# A minibinder against a pyrophosphatase, swap by swap

An arginine stands out from a helix of the dTTP/UTP pyrophosphatase from Sphingopyxis alaskensis, touching both a strand and a helix of our 94-residue minibinder. Every structure and binding effect here is calculated, with nothing measured at the bench.

Target sequence: MPALVLASTSPRRRELLARIGVMPARIAAPEIDETPLKGELPRDYVVRLARGKALAVARAPDEVVLAGDTTVSVGRRILEKPADEPDLRRMLGLLSGRRHHVWSGVCVVGTDGKARVRAVDTIVAFKALSAAEIDAYVASGEGMGKAGGYAIQGRAEAFVRFLSGSHSNVVGLPLFETRALLSSVGIPLG

Starting binder: SSLEAALIRLIDDLARRIRRRRRRRRREEERRRRRRGGRRARYYEVDDDDPAADALAILSNVLFPLFRRSSDGERRAAYRRLIDVIRERLARLQ

That arginine is the target's Arg51. Beside it, the binder's strand pairs with the target strand running from Val117 to Asp121. Each design makes swaps in the incumbent, the best binder so far, and is compared with it.

## The strand and its flanking loops

How do arginine 42 to glycine, in a loop, and glutamate 45 to tyrosine, on the strand, rate for predicted binding?

Prediction: they hurt badly. Arg42 only grazes the target, while Glu45 forms a salt bridge with target Arg43 and a backbone hydrogen bond with target Ala119. The variant has no reliable placement, so neither swap can be singled out.

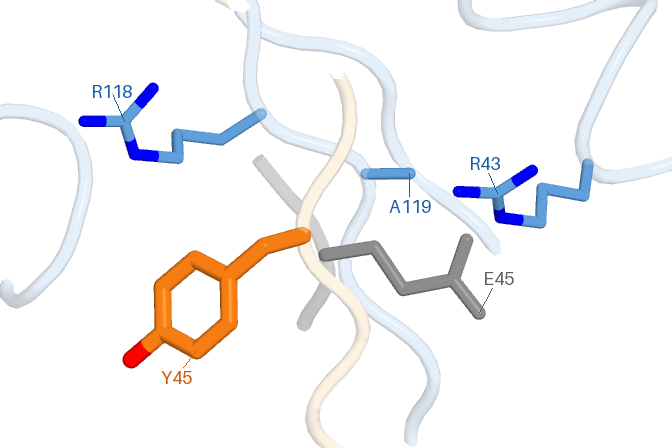
Glutamate 45 to tyrosine near target Arg43, Arg118 and Ala119, with the old side chain gray, the new one orange and target residues blue. These views use one predicted model apiece and draw its polar contacts as dashes; the discussion ignores those that don't recur across predictions.

With arginine 42 to histidine and tyrosine 44 to proline, would modelled binding strengthen?

Prediction: no, it would weaken sharply. His42 makes no lasting contact. Tyr44 lies against the target's Arg118, Val120, Phe176 and Glu177, whereas Pro44 meets only its Ala119. Proline lacks a backbone NH and probably suits this paired strand poorly.

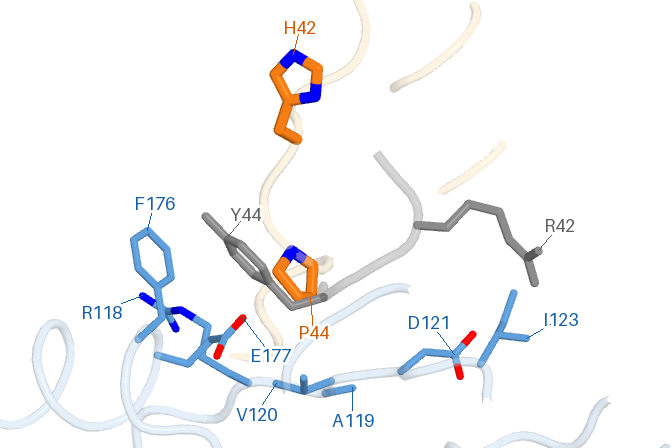
Tyrosine 44 to proline and arginine 42 to histidine, with target Arg118 through Asp121.

How does computed binding respond to arginine 19 to leucine, glutamate 45 to valine and leucine 56 to methionine?

Prediction: it becomes far less favourable. In the incumbent, Arg19 on the first helix touches target Leu41, and Leu56 on the second touches target Arg48. Valine cannot keep Glu45's salt bridge, but with no trustworthy model of the complex, the cause stays open.

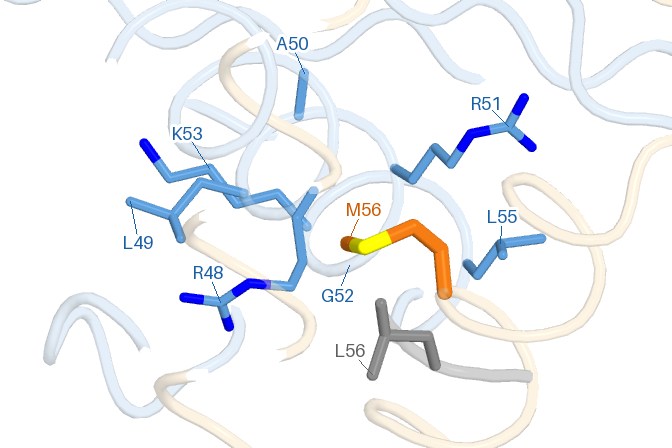
Leucine 56 to methionine, overlaid on the incumbent's pose near target Arg48 and Arg51.

Is the expected effect of arginine 19 to leucine, tyrosine 43 to histidine and aspartate 48 to glutamine positive, negative or null?

Prediction: strongly negative. Before the strand, Tyr43 hydrogen-bonds to the target's Ser164 and Asp121 backbone. After it, Asp48 pairs with target Arg118, a salt bridge neutral glutamine cannot make. The variant's position is too uncertain to reveal new contacts.

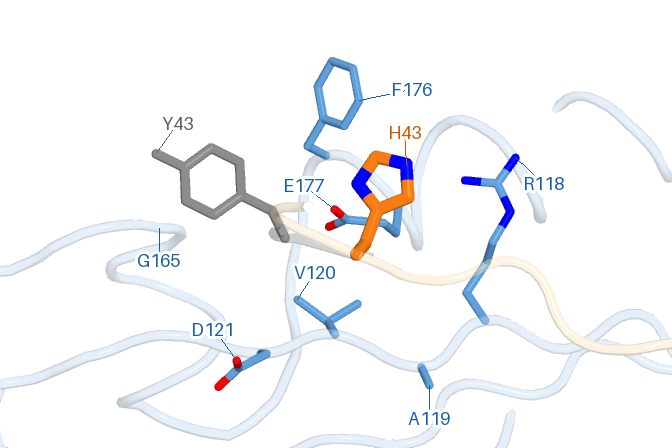
Tyrosine 43 to histidine near target Asp121 and Gly165.

## The helices and the strand beside them

Are leucine 56 to tyrosine and isoleucine 58 to phenylalanine, both on the second helix, a predicted help or hindrance?

Prediction: a major hindrance. The original side chains rest on the target's Arg48 and Leu55, respectively. Aromatic rings may be too bulky between these helices, though no dependable pose emerges to check that.

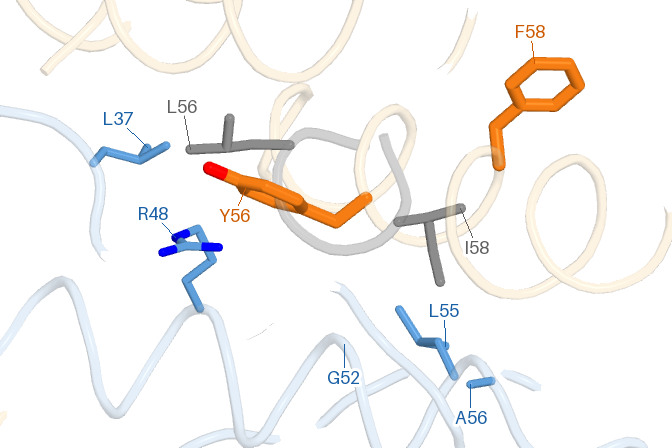
Leucine 56 to tyrosine and isoleucine 58 to phenylalanine, facing target Arg48 and Leu55.

Given isoleucine 11 to arginine and aspartate 49 to serine, would the modelled binder hold on more firmly?

Prediction: no, far less firmly. Ile11, on the first helix, sits against target Leu37, and arginine gives up that greasy contact. Loop position 49 only brushes the target's Lys114 and Ala115 either way, making the arginine the likelier culprit.

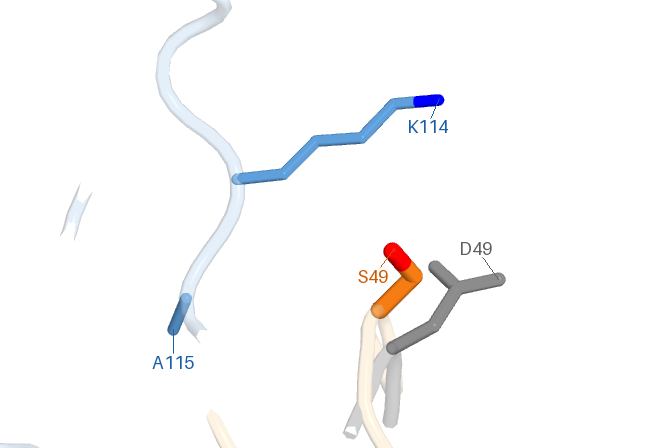
Aspartate 49 to serine beside target Lys114 and Ala115.

How do leucine 56 to phenylalanine and asparagine 61 to histidine rate in the model?

Prediction: they hurt greatly. From the second helix, Asn61 hydrogen-bonds to the target's Arg48 and Asp33 backbone, and Leu56 also leans on that arginine. Larger rings might crowd this patch, but the variant finds no convincing fit.

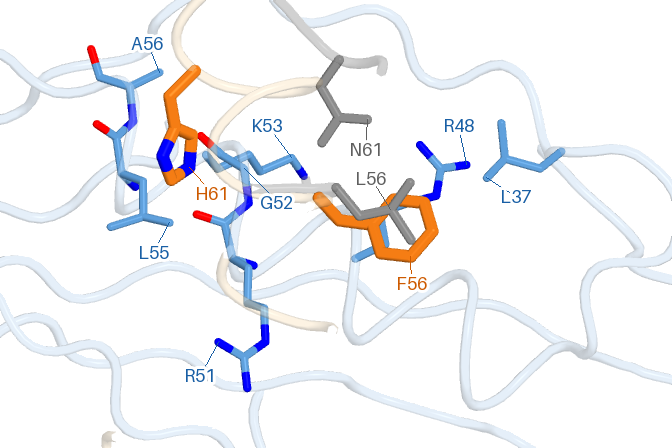
Asparagine 61 to histidine and leucine 56 to phenylalanine, overlaid on the incumbent's pose near target Arg48 and Gly52.

With tyrosine 43 to arginine, glutamate 45 to tyrosine and aspartate 47 to valine, would computed binding strengthen?

Prediction: yes, it would. The binder's new Arg43 keeps the backbone bond to target Asp121 and settles against that acidic residue. Tyr45 exchanges a salt bridge for packing on the target's Arg43 and Trp103. Binder Val47 drops the salt bridge to target Arg51 and nestles against the target's Val47 and Val117.

Backbone pairing survives, and better nonpolar packing plausibly outweighs the lost charges. Tyr45 also appears in the first design, so its companions evidently matter. All three swaps enter the incumbent.

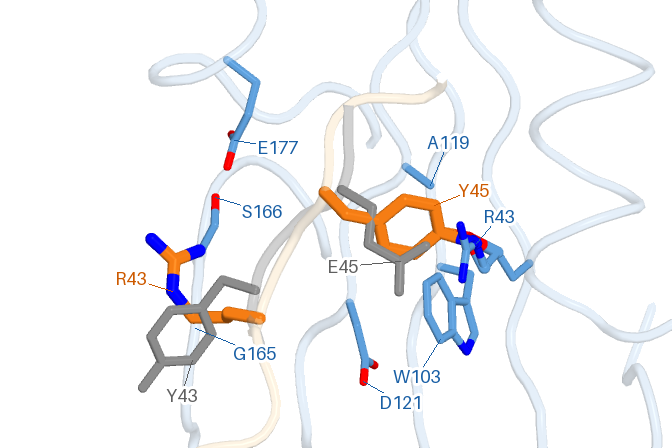
Tyrosine 43 to arginine and glutamate 45 to tyrosine, with target Arg43, Trp103 and Asp121.

How is predicted binding affected by valine 46 to isoleucine, aspartate 54 to asparagine and leucine 90 to glutamine?

Prediction: it becomes more favourable. On the strand, Ile46 still touches target Arg118, and on the third helix, Gln90 still touches target Leu37. Asn54, on the second helix, replaces a salt bridge to target Arg51 with a hydrogen bond. Binder Asp49 gains a bond to the target's Ala115 backbone. These modest shifts do not clearly explain the gain, but all three swaps carry forward.

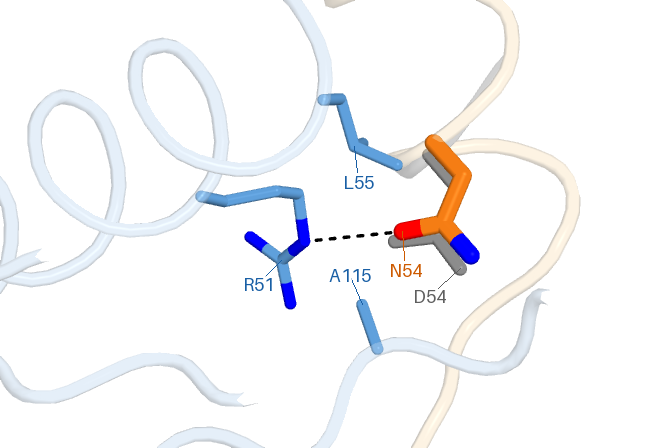
Aspartate 54 to asparagine beside target Arg51 and Leu55.

## The strand, its exit loop and the third helix

Is the computed effect of tyrosine 45 to valine, isoleucine 46 to valine and valine 47 to glycine positive, negative or null?

Prediction: about null. Val45 leaves the target's Arg43 and Trp103 for its Arg118, and positions 46 and 47 make only glancing contact. Binder Tyr44 takes over the backbone bond to target Ala119, so adjusted strand pairing may compensate. The incumbent stays.

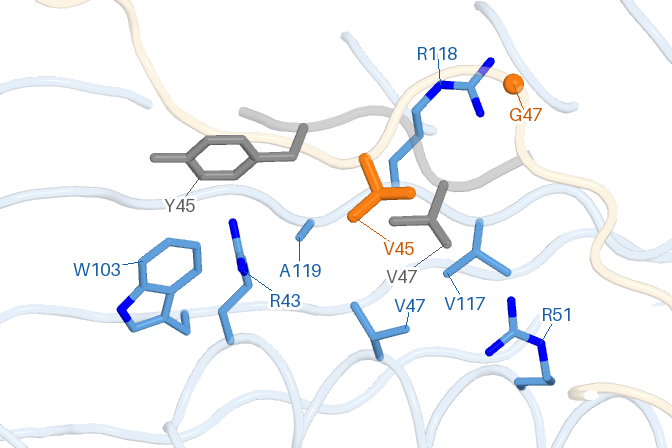
Tyrosine 45 to valine and valine 47 to glycine, with target Trp103, Val117 and Arg118.

What is the model's verdict on aspartate 49 to phenylalanine, asparagine 54 to arginine and alanine 77 to glycine?

Prediction: a large hindrance. Phe49 still touches target Lys114 but loses the hydrogen bonds to target Ala115. Arg54 gives up the bond to target Arg51 and puts like charge nearby. Position 77, on the third helix, stays off the interface. Binder Tyr45 also loses the target's Trp103 and Ala119, suggesting that the disturbance spreads along the strand.

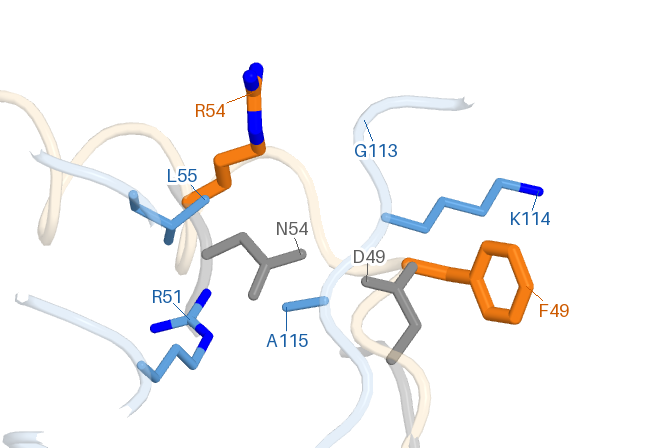
Asparagine 54 to arginine and aspartate 49 to phenylalanine, near target Arg51, Lys114 and Ala115.

Given arginine 87 to methionine and glutamine 94 to lysine, is the binder expected to grip more firmly?

Prediction: no, much less firmly. From the third helix, Arg87 forms a salt bridge with target Asp33 and hydrogen bonds to the target's Thr35 and Pro36 backbone. Terminal Gln94 bonds to the backbone of target Leu41. Neither replacement keeps a stable contact, and the binder shifts, perhaps because it has lost its anchor on this loop.

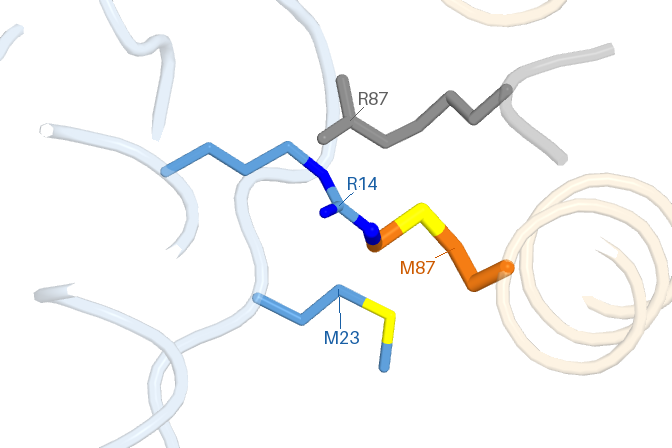
Arginine 87 to methionine, with the incumbent overlaid on the new pose near target Arg14 and Met23.

How do tyrosine 45 to phenylalanine and aspartate 48 to lysine rate for predicted affinity?

Prediction: roughly neutral. Phe45 preserves the contacts with the target's Arg43, Trp103 and Ala119, so the hydroxyl appears dispensable. In this incumbent, position 48 hardly reaches the target with either charge. Neither swap is kept.

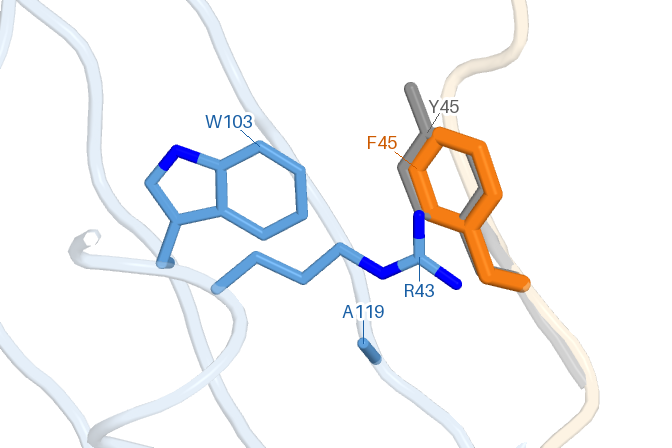
Tyrosine 45 to phenylalanine among target Arg43, Trp103 and Ala119.

With aspartate 48 to lysine, arginine 68 to tyrosine and arginine 87 to aspartate, would modelled binding strengthen?

Prediction: no, it would weaken drastically. No credible pose remains. Lys48 is tolerated in the previous design, and Arg68, on the second helix, only skims target Glu31. Suspicion therefore falls on Asp87, which would face target Asp33 with a repelling charge.

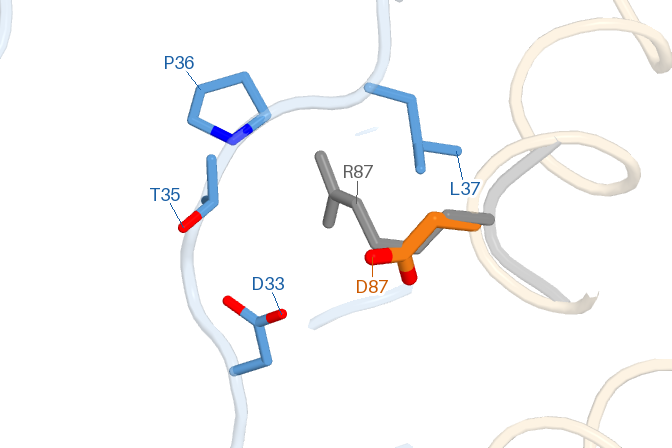
Arginine 87 to aspartate, overlaid on the incumbent's pose near target Asp33, Thr35 and Pro36.

## The second helix and the strand's ends

How does computed binding respond to aspartate 49 to glycine, asparagine 61 to glycine and arginine 69 to glutamine?

Prediction: it becomes less favourable. Gly49 loses the bonds to target Ala115. Gly61 loses the incumbent's hydrogen bond to the target's Gly52 backbone, and glycine tends to loosen helices. On the same helix, Gln69 has only faint contact with target Glu31, where Arg69 forms a salt bridge. Any of these losses could contribute.

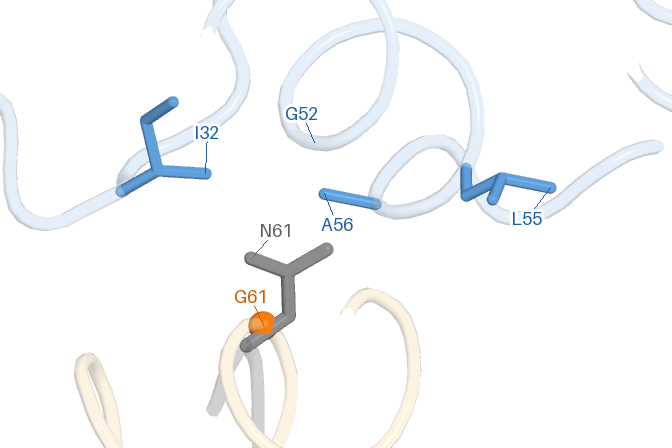
Asparagine 61 to glycine near target Gly52 and Ala56.

Is the expected effect of tyrosine 44 to phenylalanine and aspartate 50 to alanine positive, negative or null?

Prediction: negative. The ring at 44 moves from the target's Val120 to its Arg43. In the loop, Asp50 has no persistent contact and Ala50 scarcely meets target Arg51. The missing hydroxyl may matter, but the contacts do not settle it.

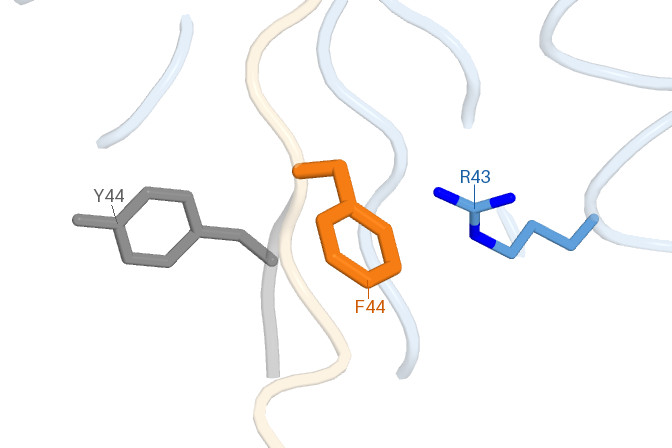
Tyrosine 44 to phenylalanine, with the incumbent overlaid on the new pose near target Arg43.

Are tyrosine 44 to threonine and arginine 69 to histidine a predicted help or hindrance?

Prediction: a help. Thr44 leaves target Val120, fits against the target's Arg118 and Glu177, and hydrogen-bonds to the latter. Threonine suits strands, and its short reach seems to place the hydroxyl well. His69 holds target Glu31 through a hydrogen bond in place of the salt bridge, while binder Pro65 gains contact there. Both swaps are kept, with the credit shared.

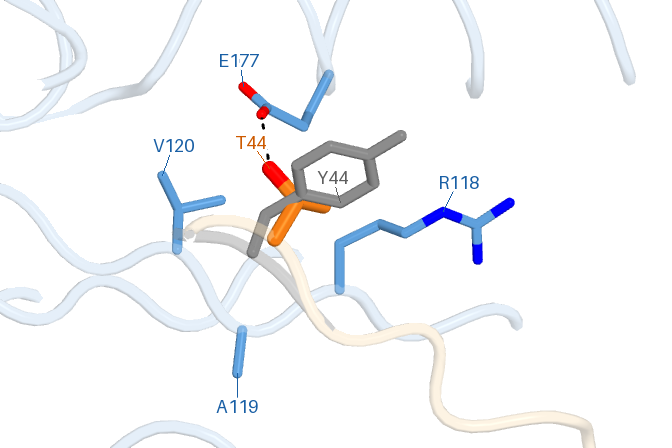
Tyrosine 44 to threonine near target Arg118, Val120 and Glu177.

## What this target wants

That last design is the best overall, with a confidently modelled interface and predicted binding far better than the start's.

Final binder: SSLEAALIRLIDDLARRIRRRRRRRRREEERRRRRRGGRRARRTYIVDDDPAANALAILSNVLFPLFRHSSDGERRAAYRRLIDVIRERQARLQ

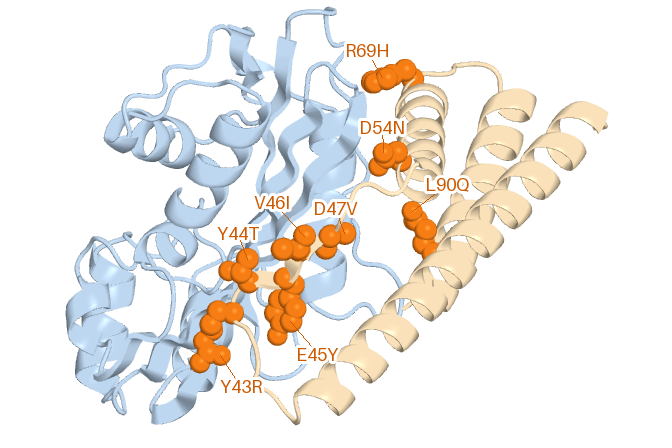
The final complex, with the target pale blue, the binder pale orange and side chains changed from the start as orange spheres.

The predictions favor a binder strand whose backbone pairs with the target's Val117, Ala119 and Asp121. The best combination has arginine at 43, a small hydroxyl-bearing residue at 44 for target Glu177, either tyrosine or phenylalanine at 45 against target Trp103, and branched nonpolar residues at 46 and 47. Smaller residues at 45 through 47 can be tolerated together when the pairing adjusts.

Around the strand, they favor binder Asp49 bonding to target Ala115, Asn54 to target Arg51, Asn61 to target Gly52, and a hydrogen-bond donor such as His69 at target Glu31. Binder Arg87 appears to anchor the target's Asp33 loop.

They disfavor designs with proline at 44, aromatic bulk at 56 and 58, arginine at 11 or 54, or the loss of Arg87. Because every swap comes with companions, these preferences for individual positions remain inferences.